Client: Which surface of the target does this nanobody cover?

Consultant: A largely helical face of a DZIP3-like HEPN domain-containing protein from Mytilus, with its neighbouring loops. Aromatic and aliphatic side chains lie there among charged ones. All structures and outcomes here are computed predictions, not measurements, and real binding may differ.

Client: The target sequence is: MAEGSSTESLFPTSSRTNFVRLGLVAEKELPNLLREILLKKEPPDLLEDHLHKNNFLTRIFNEREWEIIKNASTNQYSDFDIPLMYKIIRNLKLVHAPAGEWHNKIPPVGCDTGVGDDVQRIRWIWNDIIYMYRENVNLTDAELQNYFSFLHDIARRLEHFLEKPKQLVQIFKTIQTCQIDQEMEQRCLSWLKDLNESEKALNTGDVHRDYTGINNLEEPADLNLAEEAR

The starting nanobody is: EVQLQASGGGLVQAGGSLRLSCAASGSNGYILAMAWYRQSPGKERELVAKSYFLGTKYADSVKGRFTISNDAAKNTVDLQMNSLKPEDTAVYYCNALLLYEDPTNESIDEVWGQGTQVTVSS

A model of the two together, with the target as the first chain:
């Protein structure tokens, strides 16, 4: 359909295929990595109780997020997205924090190899894919190779953490090299389009904050004491 | 709040090089991207280069001559400008896109640094 591909005609052919590969990563595999971390560190049937433990945690999630949270025990986190899972992992302190802490000003350095560093990299790679697509970046083959180099390293480290040897790296290798058929391409580009439209609240022209993010929320002392016990 | 400090501007001869640096400080939000913009007299501010976590974007007029890079050790984003031309003369501004996760929704803001003058003599 000629009209259905007008946005796609703004990309060189290789850039469009490159975005499809990263779109598959962003849609399914990055959420799956965080979901595995959640399943290992936070039993789904305990999540709601742990979040209701104090006023700080109950206040950092909005109404839509609470509706999703209430289904955790039923669906084993299957409908949780990257922003929600990242927020939960960070605020319940389910993994050791990144070396630069959760509130970095600059993207985390490649030499830091903790699980928290990789959780942060997953969120930032997901952000890259979404925003580069939104901004019509010409994604070269060299840039794609660099993304997969990071994804392979993240997956390799998480195989050890999750006790799933040889299972995660192969998924990313397959996506990096597989044939992209028309159905995969259409589904992935549609997903990227829909996600970009639903992210209107993240548009710099439409949203203004009068307070900073989680840095300004009061953390309870018992969360801090648990972190100190490490 | 995140604050941006730009440095490295100056006067240079055509064909020369300059390196601009932008340091981010403060403790609010996540930085999604850092960028350099420029504004010449009588013209609109235009994107020069943007650095995401792993991706980059360049204006066509600077491709192959300018390189944006992160220096994680210094918490800076740098713009290496080579083969400078008189038309590169402008005030250069660094910019950051910040993601805030508040209790109601995510939001994105821009933060701007002070401009630094780059002058390329013919």
């Amino acid at each position: 359909m000629a009209e259905g591909s007008s946005t796609e005609s703004l990309f060189p052919t290789s850039s469009r295929t490159n975005f499809v590969r990263l779109g598959l990563v962003a849609e399914k595999e990055l959420p799956n990595l965080l979901r595995e971390i959640l399943l290992k560190k936070e039993p789904p049937d305990l999540l709601e109780d742990h979040l209701h433990k104090n006023n700080f945690l109950t206040r950092i999630f909005n109404e839509r997020e609470w509706e999703i949270i209430k289904n955790a025990s039923t669906n084993q986190y299957s409908d949780f997205d990257i922003p929600l899972m990242y927020k939960i992992i960070r605020n319940l302190k389910l993994v050791h924090a990144p070396a630069g802490e959760w509130h970095n000003k600059i993207p985390p350095v490649g030499c830091d190899t903790g699980v928290g560093d990789d959780v942060q990299r997953i969120r930032w790679i997901w952000n890259d894919i979404i925003y580069m697509y939104r901004e019509n970046v010409n994604l070269t083959d060299a840039e794609l190779q660099n993304y997969f180099s990071f994804l392979h390293d993240i997956a390799r480290r998480l195989e050890h953490f999750l006790e799933k040897p040889k299972q995660l790296v192969q998924i990313f290798k397959t996506i990096q090299t597989c044939q992209i058929d028309q159905e995969m391409e259409q589904r992935c580009l549609s997903w990227l389009k829909d996600l970009n439209e639903s992210e209107k609240a993240l548009n710099t022209g439409d949203v203004h904050r009068d307070y900073t993010g989680i840095n300004n929320l009061e953390e309870p002392a018992d969360l801090n004491l648990a972190e100190e016990a490490r | 709040e995140v604050q941006l400090q730009a440095s490295g501007g100056g006067l240079v001869q055509a064909g020369g090089s300059l390196r601009l640096s932008c340091a981010a400080s403060g403790s609010n939000g996540y930085i999604l991207a850092m960028a350099w913009y420029r504004q010449s007299p009588g013209k609109e501010r235009e994107l020069v280069a943007k650095s995401y976590f792993l991706g980059t974007k360049y204006a066509d007029s600077v491709k192959g001559r300018f390189t944006i890079s992160n220096d994680a050790a210094k918490n800076t984003v740098d713009l290496q400008m080579n083969s400078l031309k008189p038309e590169d003369t402008a005030v250069y501004y660094c910019n950051a896109l910040l993601l805030y996760e508040d209790p109601t929704n995510e939001s994105i803001d821009e933060v701007w640094g002070q401009g630094t003058q780059v002058t390329v003599s013919s």

Numbering runs sequentially along each chain, without an antibody scheme. The first step makes M34→L in CDR1, Y52→L and T56→S in CDR2, and E106→T in CDR3. Is that likely to hurt the interaction?

Consultant: Binder Y52 rests on target Y131, M132 and V137 and hydrogen-bonds to E135. M34 grazes target I106, T56 hydrogen-bonds to target E143, and E106 forms a salt bridge with target R123. Yes, the prediction is much worse. The pose shifts, L52 meets target D128 and Y131, and the other three lose steady contact. Losing a ring and several polar links together probably explains it.

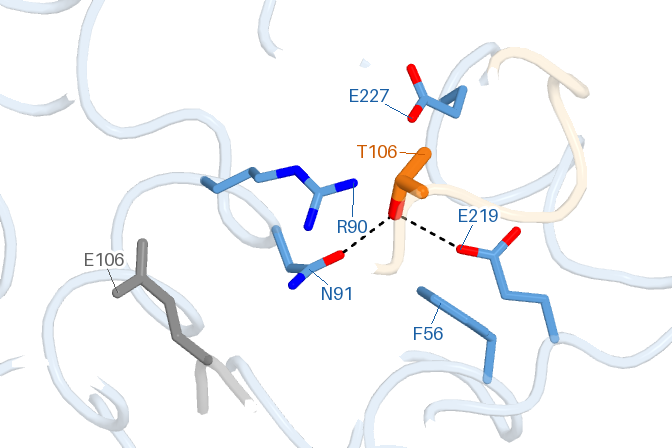
E106→T near target R90 and N91, with the old binder laid onto the new pose, the old side chain gray, the new orange and target residues blue. In every panel, a dashed line is a polar contact in that particular model; the description keeps to bonds found in a majority of the models.

Client: Can Y30→W in CDR1 be regarded as beneficial?

Consultant: Y30 hydrogen-bonds to target R90 and lies against target H103. Yes, it is predicted to help, and this becomes the best design so far. W30 settles against target Y86, R123 and W124, where its broader ring plausibly covers more aromatic and arginine surface.

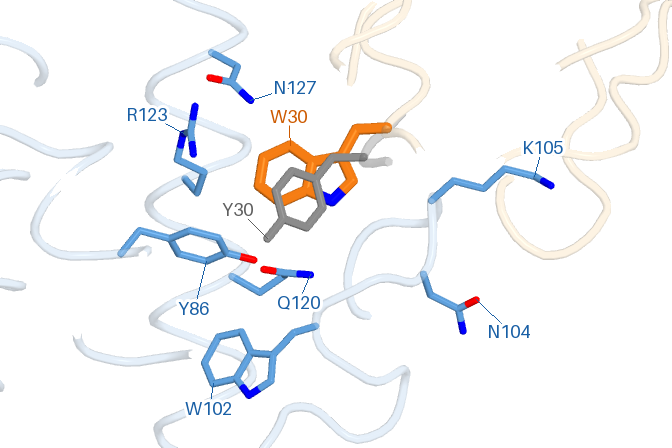
Y30→W among target Y86, W102, Q120 and R123.

Client: Describe the change in predicted affinity from Y52→V, L54→P, L99→Y and I108→S.

Consultant: Y52 and I108 both touch target Y131, while L99 skims target R123 and N127. L54 nestles among target I125, Y147 and F150, its backbone hydrogen-bonded to target D128. Predicted affinity falls sharply, with no reliable placement of the binder. Proline cannot donate a backbone hydrogen bond and may disrupt CDR2, though its effect is not isolated.

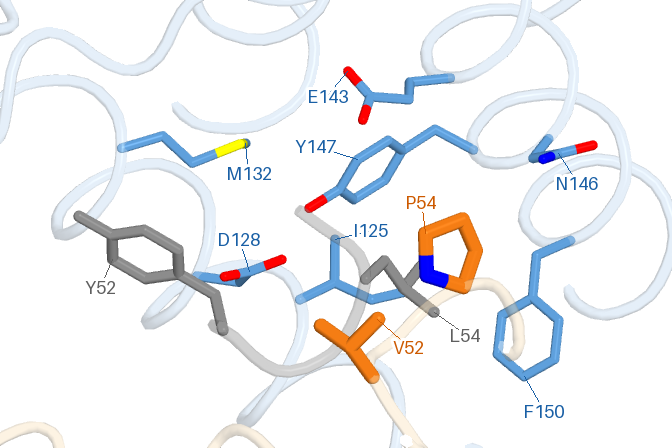
L54→P and Y52→V with target D128, M132, Y147 and F150.

Client: With W30→T, would the binder hold on more firmly?

Consultant: W30 lies against target Y86, R123 and W124. No, far less firmly in the model, so tryptophan stays. The binder shifts, and T30 retains only target W124. Threonine seems too small to span this patch.

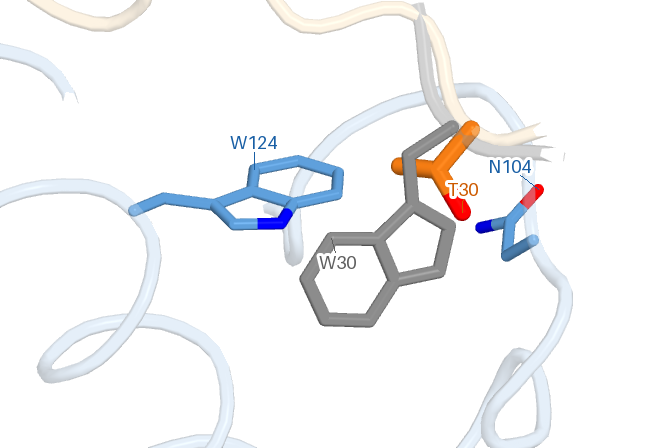
W30→T beside target N104 and W124, with the old binder laid onto the new pose.

Client: Are L54→M, E101→Y, P103→A and S107→F likely to hurt?

Consultant: L54 sits among target I125, Y147 and F150. In CDR3, E101 pairs with target R90, P103 brushes target I60, and S107 hydrogen-bonds to target R209. Yes, they are expected to hurt badly. M54 trades target I125 for N146, A103 stays marginal, and the new rings lean on the two arginines. That packing may poorly replace a salt bridge and a hydrogen bond.

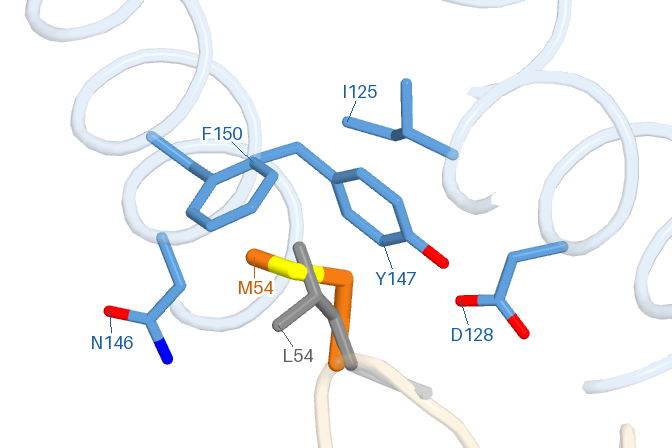
L54→M with target I125, N146, Y147 and F150.

Client: Do S27→T, Y100→V, P103→E and E106→M benefit engagement?

Consultant: S27 and P103 make only glancing contacts, Y100 rests on target Y211, and E106 pairs with target R123. No, they are predicted to be very detrimental. The pose moves, T27 and V100 have no stable partners, E103 stays peripheral, and M106 merely grazes the arginine. The lost charge pair and ring are plausible causes.

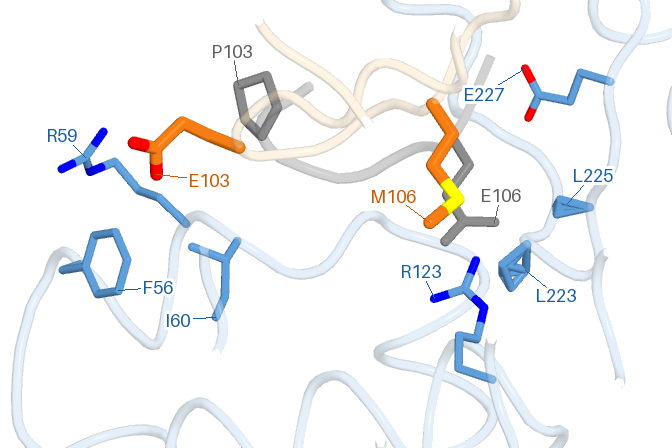
E106→M and P103→E with target R59, I60 and R123.

Client: How does predicted affinity respond to N28→D, Y52→F, S107→I and I108→V?

Consultant: N28 skims target Y211, Y52 and S107 hydrogen-bond to target E135 and R209 respectively, and I108 touches target Y131. Predicted affinity rises, and all four carry forward. F52 covers target Y131, M132, E135 and V137, so the hydroxyl appears dispensable. V108 keeps target Y131, D28 and I107 touch little, and binder W30 gains a hydrogen bond to the target's N104 backbone. No single mutation can take the credit.

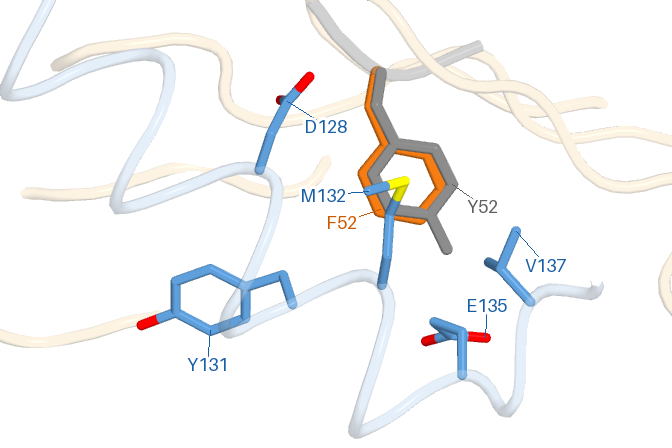
Y52→F against target Y131, M132, E135 and V137.

Client: Would T104→P in CDR3 give a firmer hold?

Consultant: T104 lies along target I60, F61 and N62, its backbone hydrogen-bonded to target K87. No, the modelled hold is about as firm as before, and the mutation is not kept at this step. Proline preserves those contacts, which may be why it is tolerated, although a few CDR1 contacts disappear.

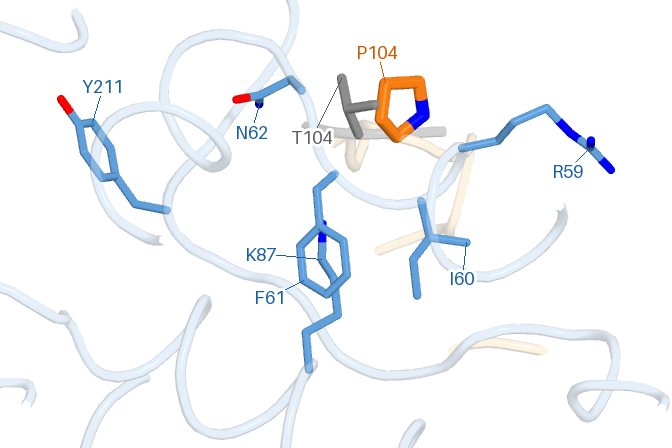
T104→P beside target I60, F61, N62 and K87.

Client: Is the interaction likely to suffer from L32→Y, L97→V, I107→Q and D109→W?

Consultant: L32 touches target N127 and shares target Y131 with binder L97. I107 and D109 graze target D210 and H208. Yes, severely, according to the prediction. The binder shifts, and of the four only Y32 keeps a steady contact, with target Y131. Resizing both leucines may spoil the fit around that ring.

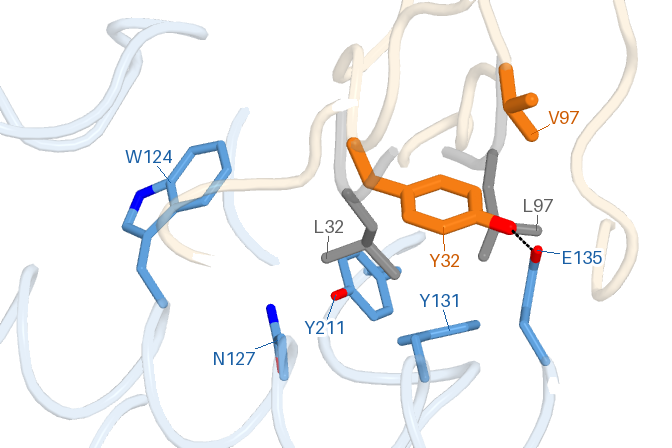
L32→Y and L97→V with target W124, N127 and Y131.

Client: Can K50→D, F53→Y, L54→F and I107→L count as beneficial?

Consultant: K50 forms a salt bridge with target E135. F53 and L54 fill a hydrophobic patch of target P107, W124, I125, Y147 and F150, while I107 is peripheral. No, the predicted effect is strongly detrimental, and no dependable pose emerges. Aspartate could repel target E135 and the larger rings could crowd the patch, but there are no contacts to confirm either.

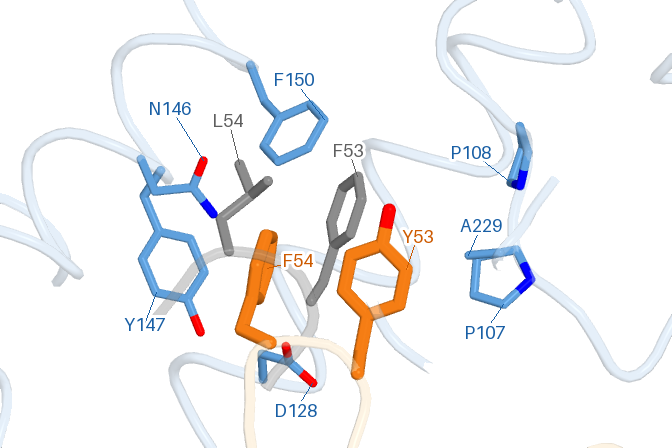
F53→Y and L54→F with target P107, D128, Y147 and F150.

Client: Describe what L32→W alone does to predicted affinity.

Consultant: L32 rests on target N127 and Y131. Predicted affinity falls steeply. W32 keeps both, adds target W124 and hydrogen-bonds to target D128, yet the pose shifts. Binder K50 loses its salt bridge and binder W30 its bond to target N104. The bulky ring apparently gains contacts at its neighbours' expense.

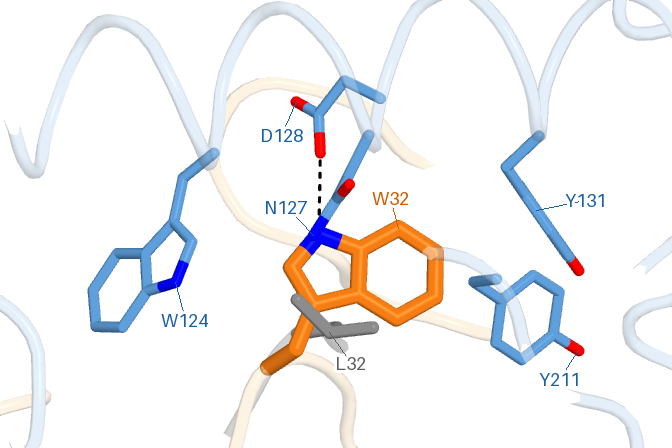
L32→W among target W124, N127, D128 and Y131.

Client: Would the binder grip more firmly with just L54→F?

Consultant: L54 contacts target I125, Y147 and F150. No, it is predicted to grip less firmly. F54 keeps these and adds target N146, but binder F53 loses target I125, and binder G55 loses its backbone bond to target Y147. The ring probably crowds the rest of CDR2.

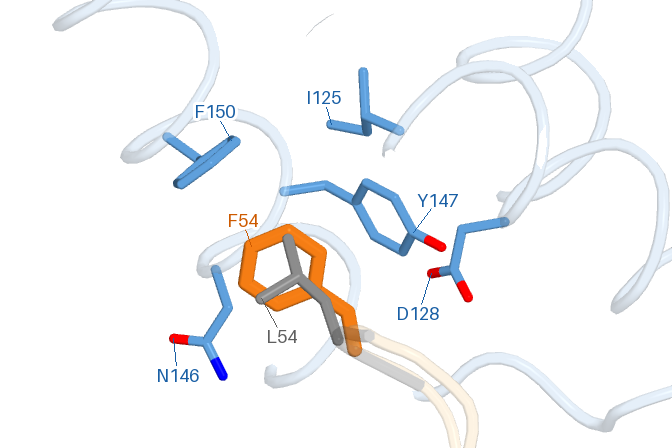
L54→F with target I125, N146, Y147 and F150.

Client: Are L54→V, E101→A, P103→H and V108→I likely to do harm?

Consultant: L54 occupies that same patch, E101 pairs with target R90, P103 skims target R59 and I60, and V108 touches target Y131. Yes, predicted binding weakens. V54 misses target I125, and A101 cannot form the salt bridge; either loss could matter. A101 and H103 find target I214 and L217 instead, while I108 keeps target Y131.

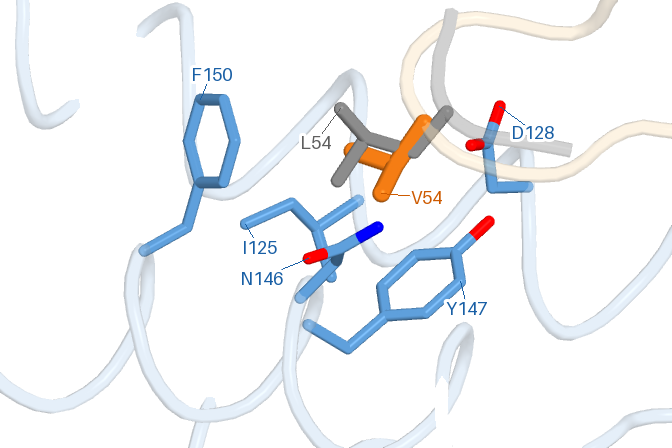
L54→V with target I125, D128, Y147 and F150.

Client: Is D109→N beneficial?

Consultant: D109, in CDR3, only brushes target H208. No, it is inconsequential in the prediction, so aspartate stays. N109 has no lasting contact, and binder V108 slips off target Y131. The charge at this fringe position seems to matter little.

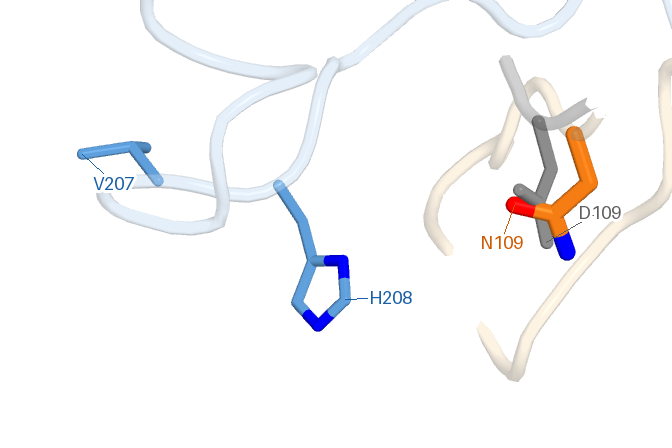
D109→N near target V207 and H208.

Client: What happens to predicted affinity with G29→L, F52→H, F53→M and D109→P?

Consultant: G29 and D109 lightly touch target K105 and H208. F52 covers the patch around target M132, and F53 meets target P107, W124, I125 and F150. Predicted affinity drops greatly, and the binder cannot be placed with confidence. Replacing both phenyl rings may undo central packing, though losing glycine or adding proline could also distort the loops.

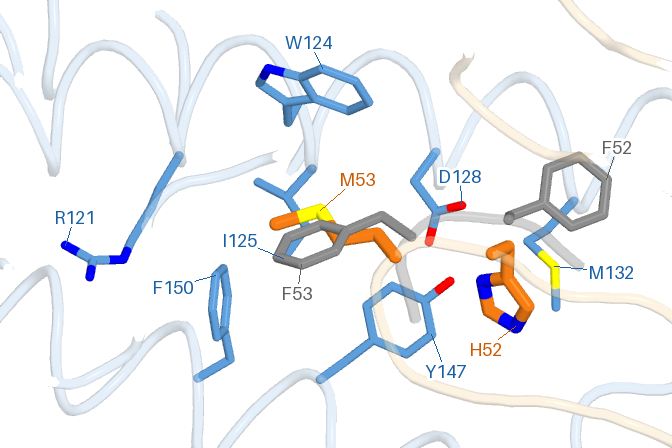
F53→M and F52→H with target W124, I125, M132 and F150.

Client: With F53→W, G55→A, K57→I and T104→P, would the hold be firmer?

Consultant: F53 has the contacts just described, and G55's backbone bonds to target Y147. K57 touches target V137 and bonds to the target's E135 backbone, while T104 lies along target I60 to N62. Yes, the modelled hold is firmer, and all four join the best design so far. In a shifted pose, W53 adds target R121, A55 meets target M132 and Y147, and I57 leans on target E135. Since T104→P alone changes little, fuller CDR2 packing is the likely source, with individual contributions unresolved.

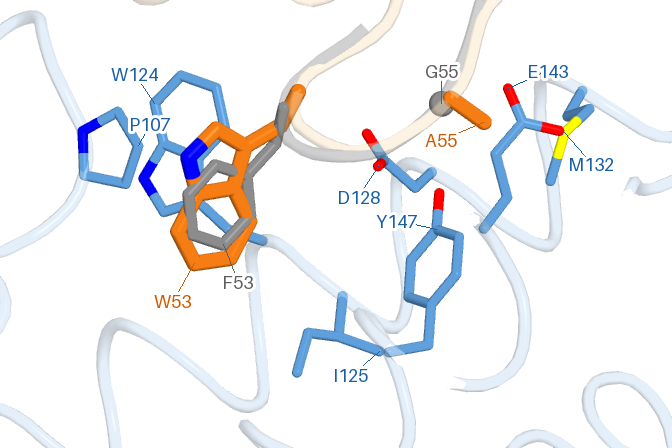
F53→W and G55→A among target P107, W124, M132 and Y147.

Client: Are F52→N, L54→W, T56→N and P103→L likely to hurt?

Consultant: F52 now touches target D128, Y131 and M132, and L54 target Y147 and F150. T56 hydrogen-bonds to target E143, and P103 grazes target I60. Yes, they are predicted to hurt. The pose moves, N52 hydrogen-bonds to target D128 and Y147, W54 reaches target P107 and I125, and L103 settles on target I60. These gains seem not to repay the lost ring at 52, the bonds to target E143, and position 54's backbone bond to target D128.

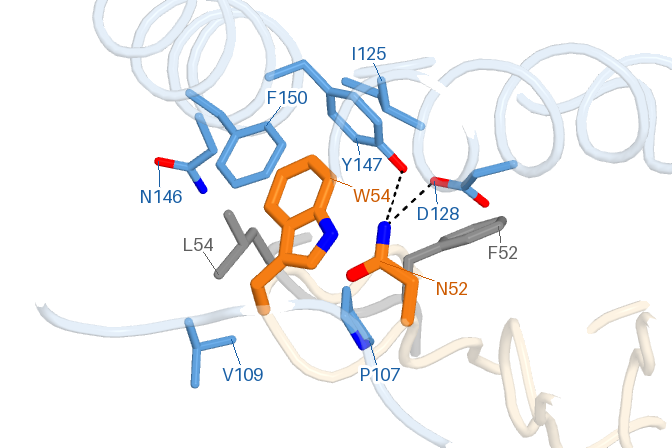
L54→W and F52→N with target P107, D128 and Y147, the old binder laid onto the new pose.

Client: Which design is best overall?

Consultant: The one carrying N28→D, Y30→W, Y52→F, F53→W, G55→A, K57→I, T104→P, S107→I and I108→V. It is predicted to bind far better than the start, with a confidently modelled interface.

Its sequence is: EVQLQASGGGLVQAGGSLRLSCAASGSDGWILAMAWYRQSPGKERELVAKSFWLATIYADSVKGRFTISNDAAKNTVDLQMNSLKPEDTAVYYCNALLLYEDPPNEIVDEVWGQGTQVTVSS

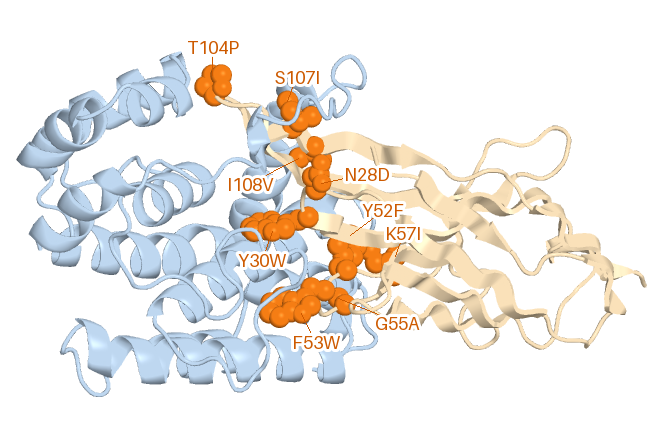
The whole final complex, with the target pale blue, the binder pale orange and side chains that differ from the start as orange spheres.

Client: What does this target want from a binder?

Consultant: The predictions favor tryptophan at binder position 30, against target Y86, R123 and W124, and a hydrophobic CDR2. There, binder F52, W53, L54 and A55 cover target I125, Y131, M132, Y147 and F150, with backbone bonds to target D128. Leucine fares best among the residues tried at 32 and 54.

They also favor keeping the surrounding polar pairs: binder K50, T56, E101 and E106 with target E135, E143, R90 and R123 respectively, although that evidence comes only from combined mutations. Binder position 104 tolerates proline, and 109 asparagine. They argue against a small residue at 30, large rings at 32 or 54 even when these add contacts, and, less directly, giving up the hydrophobic rings at 52 and 53.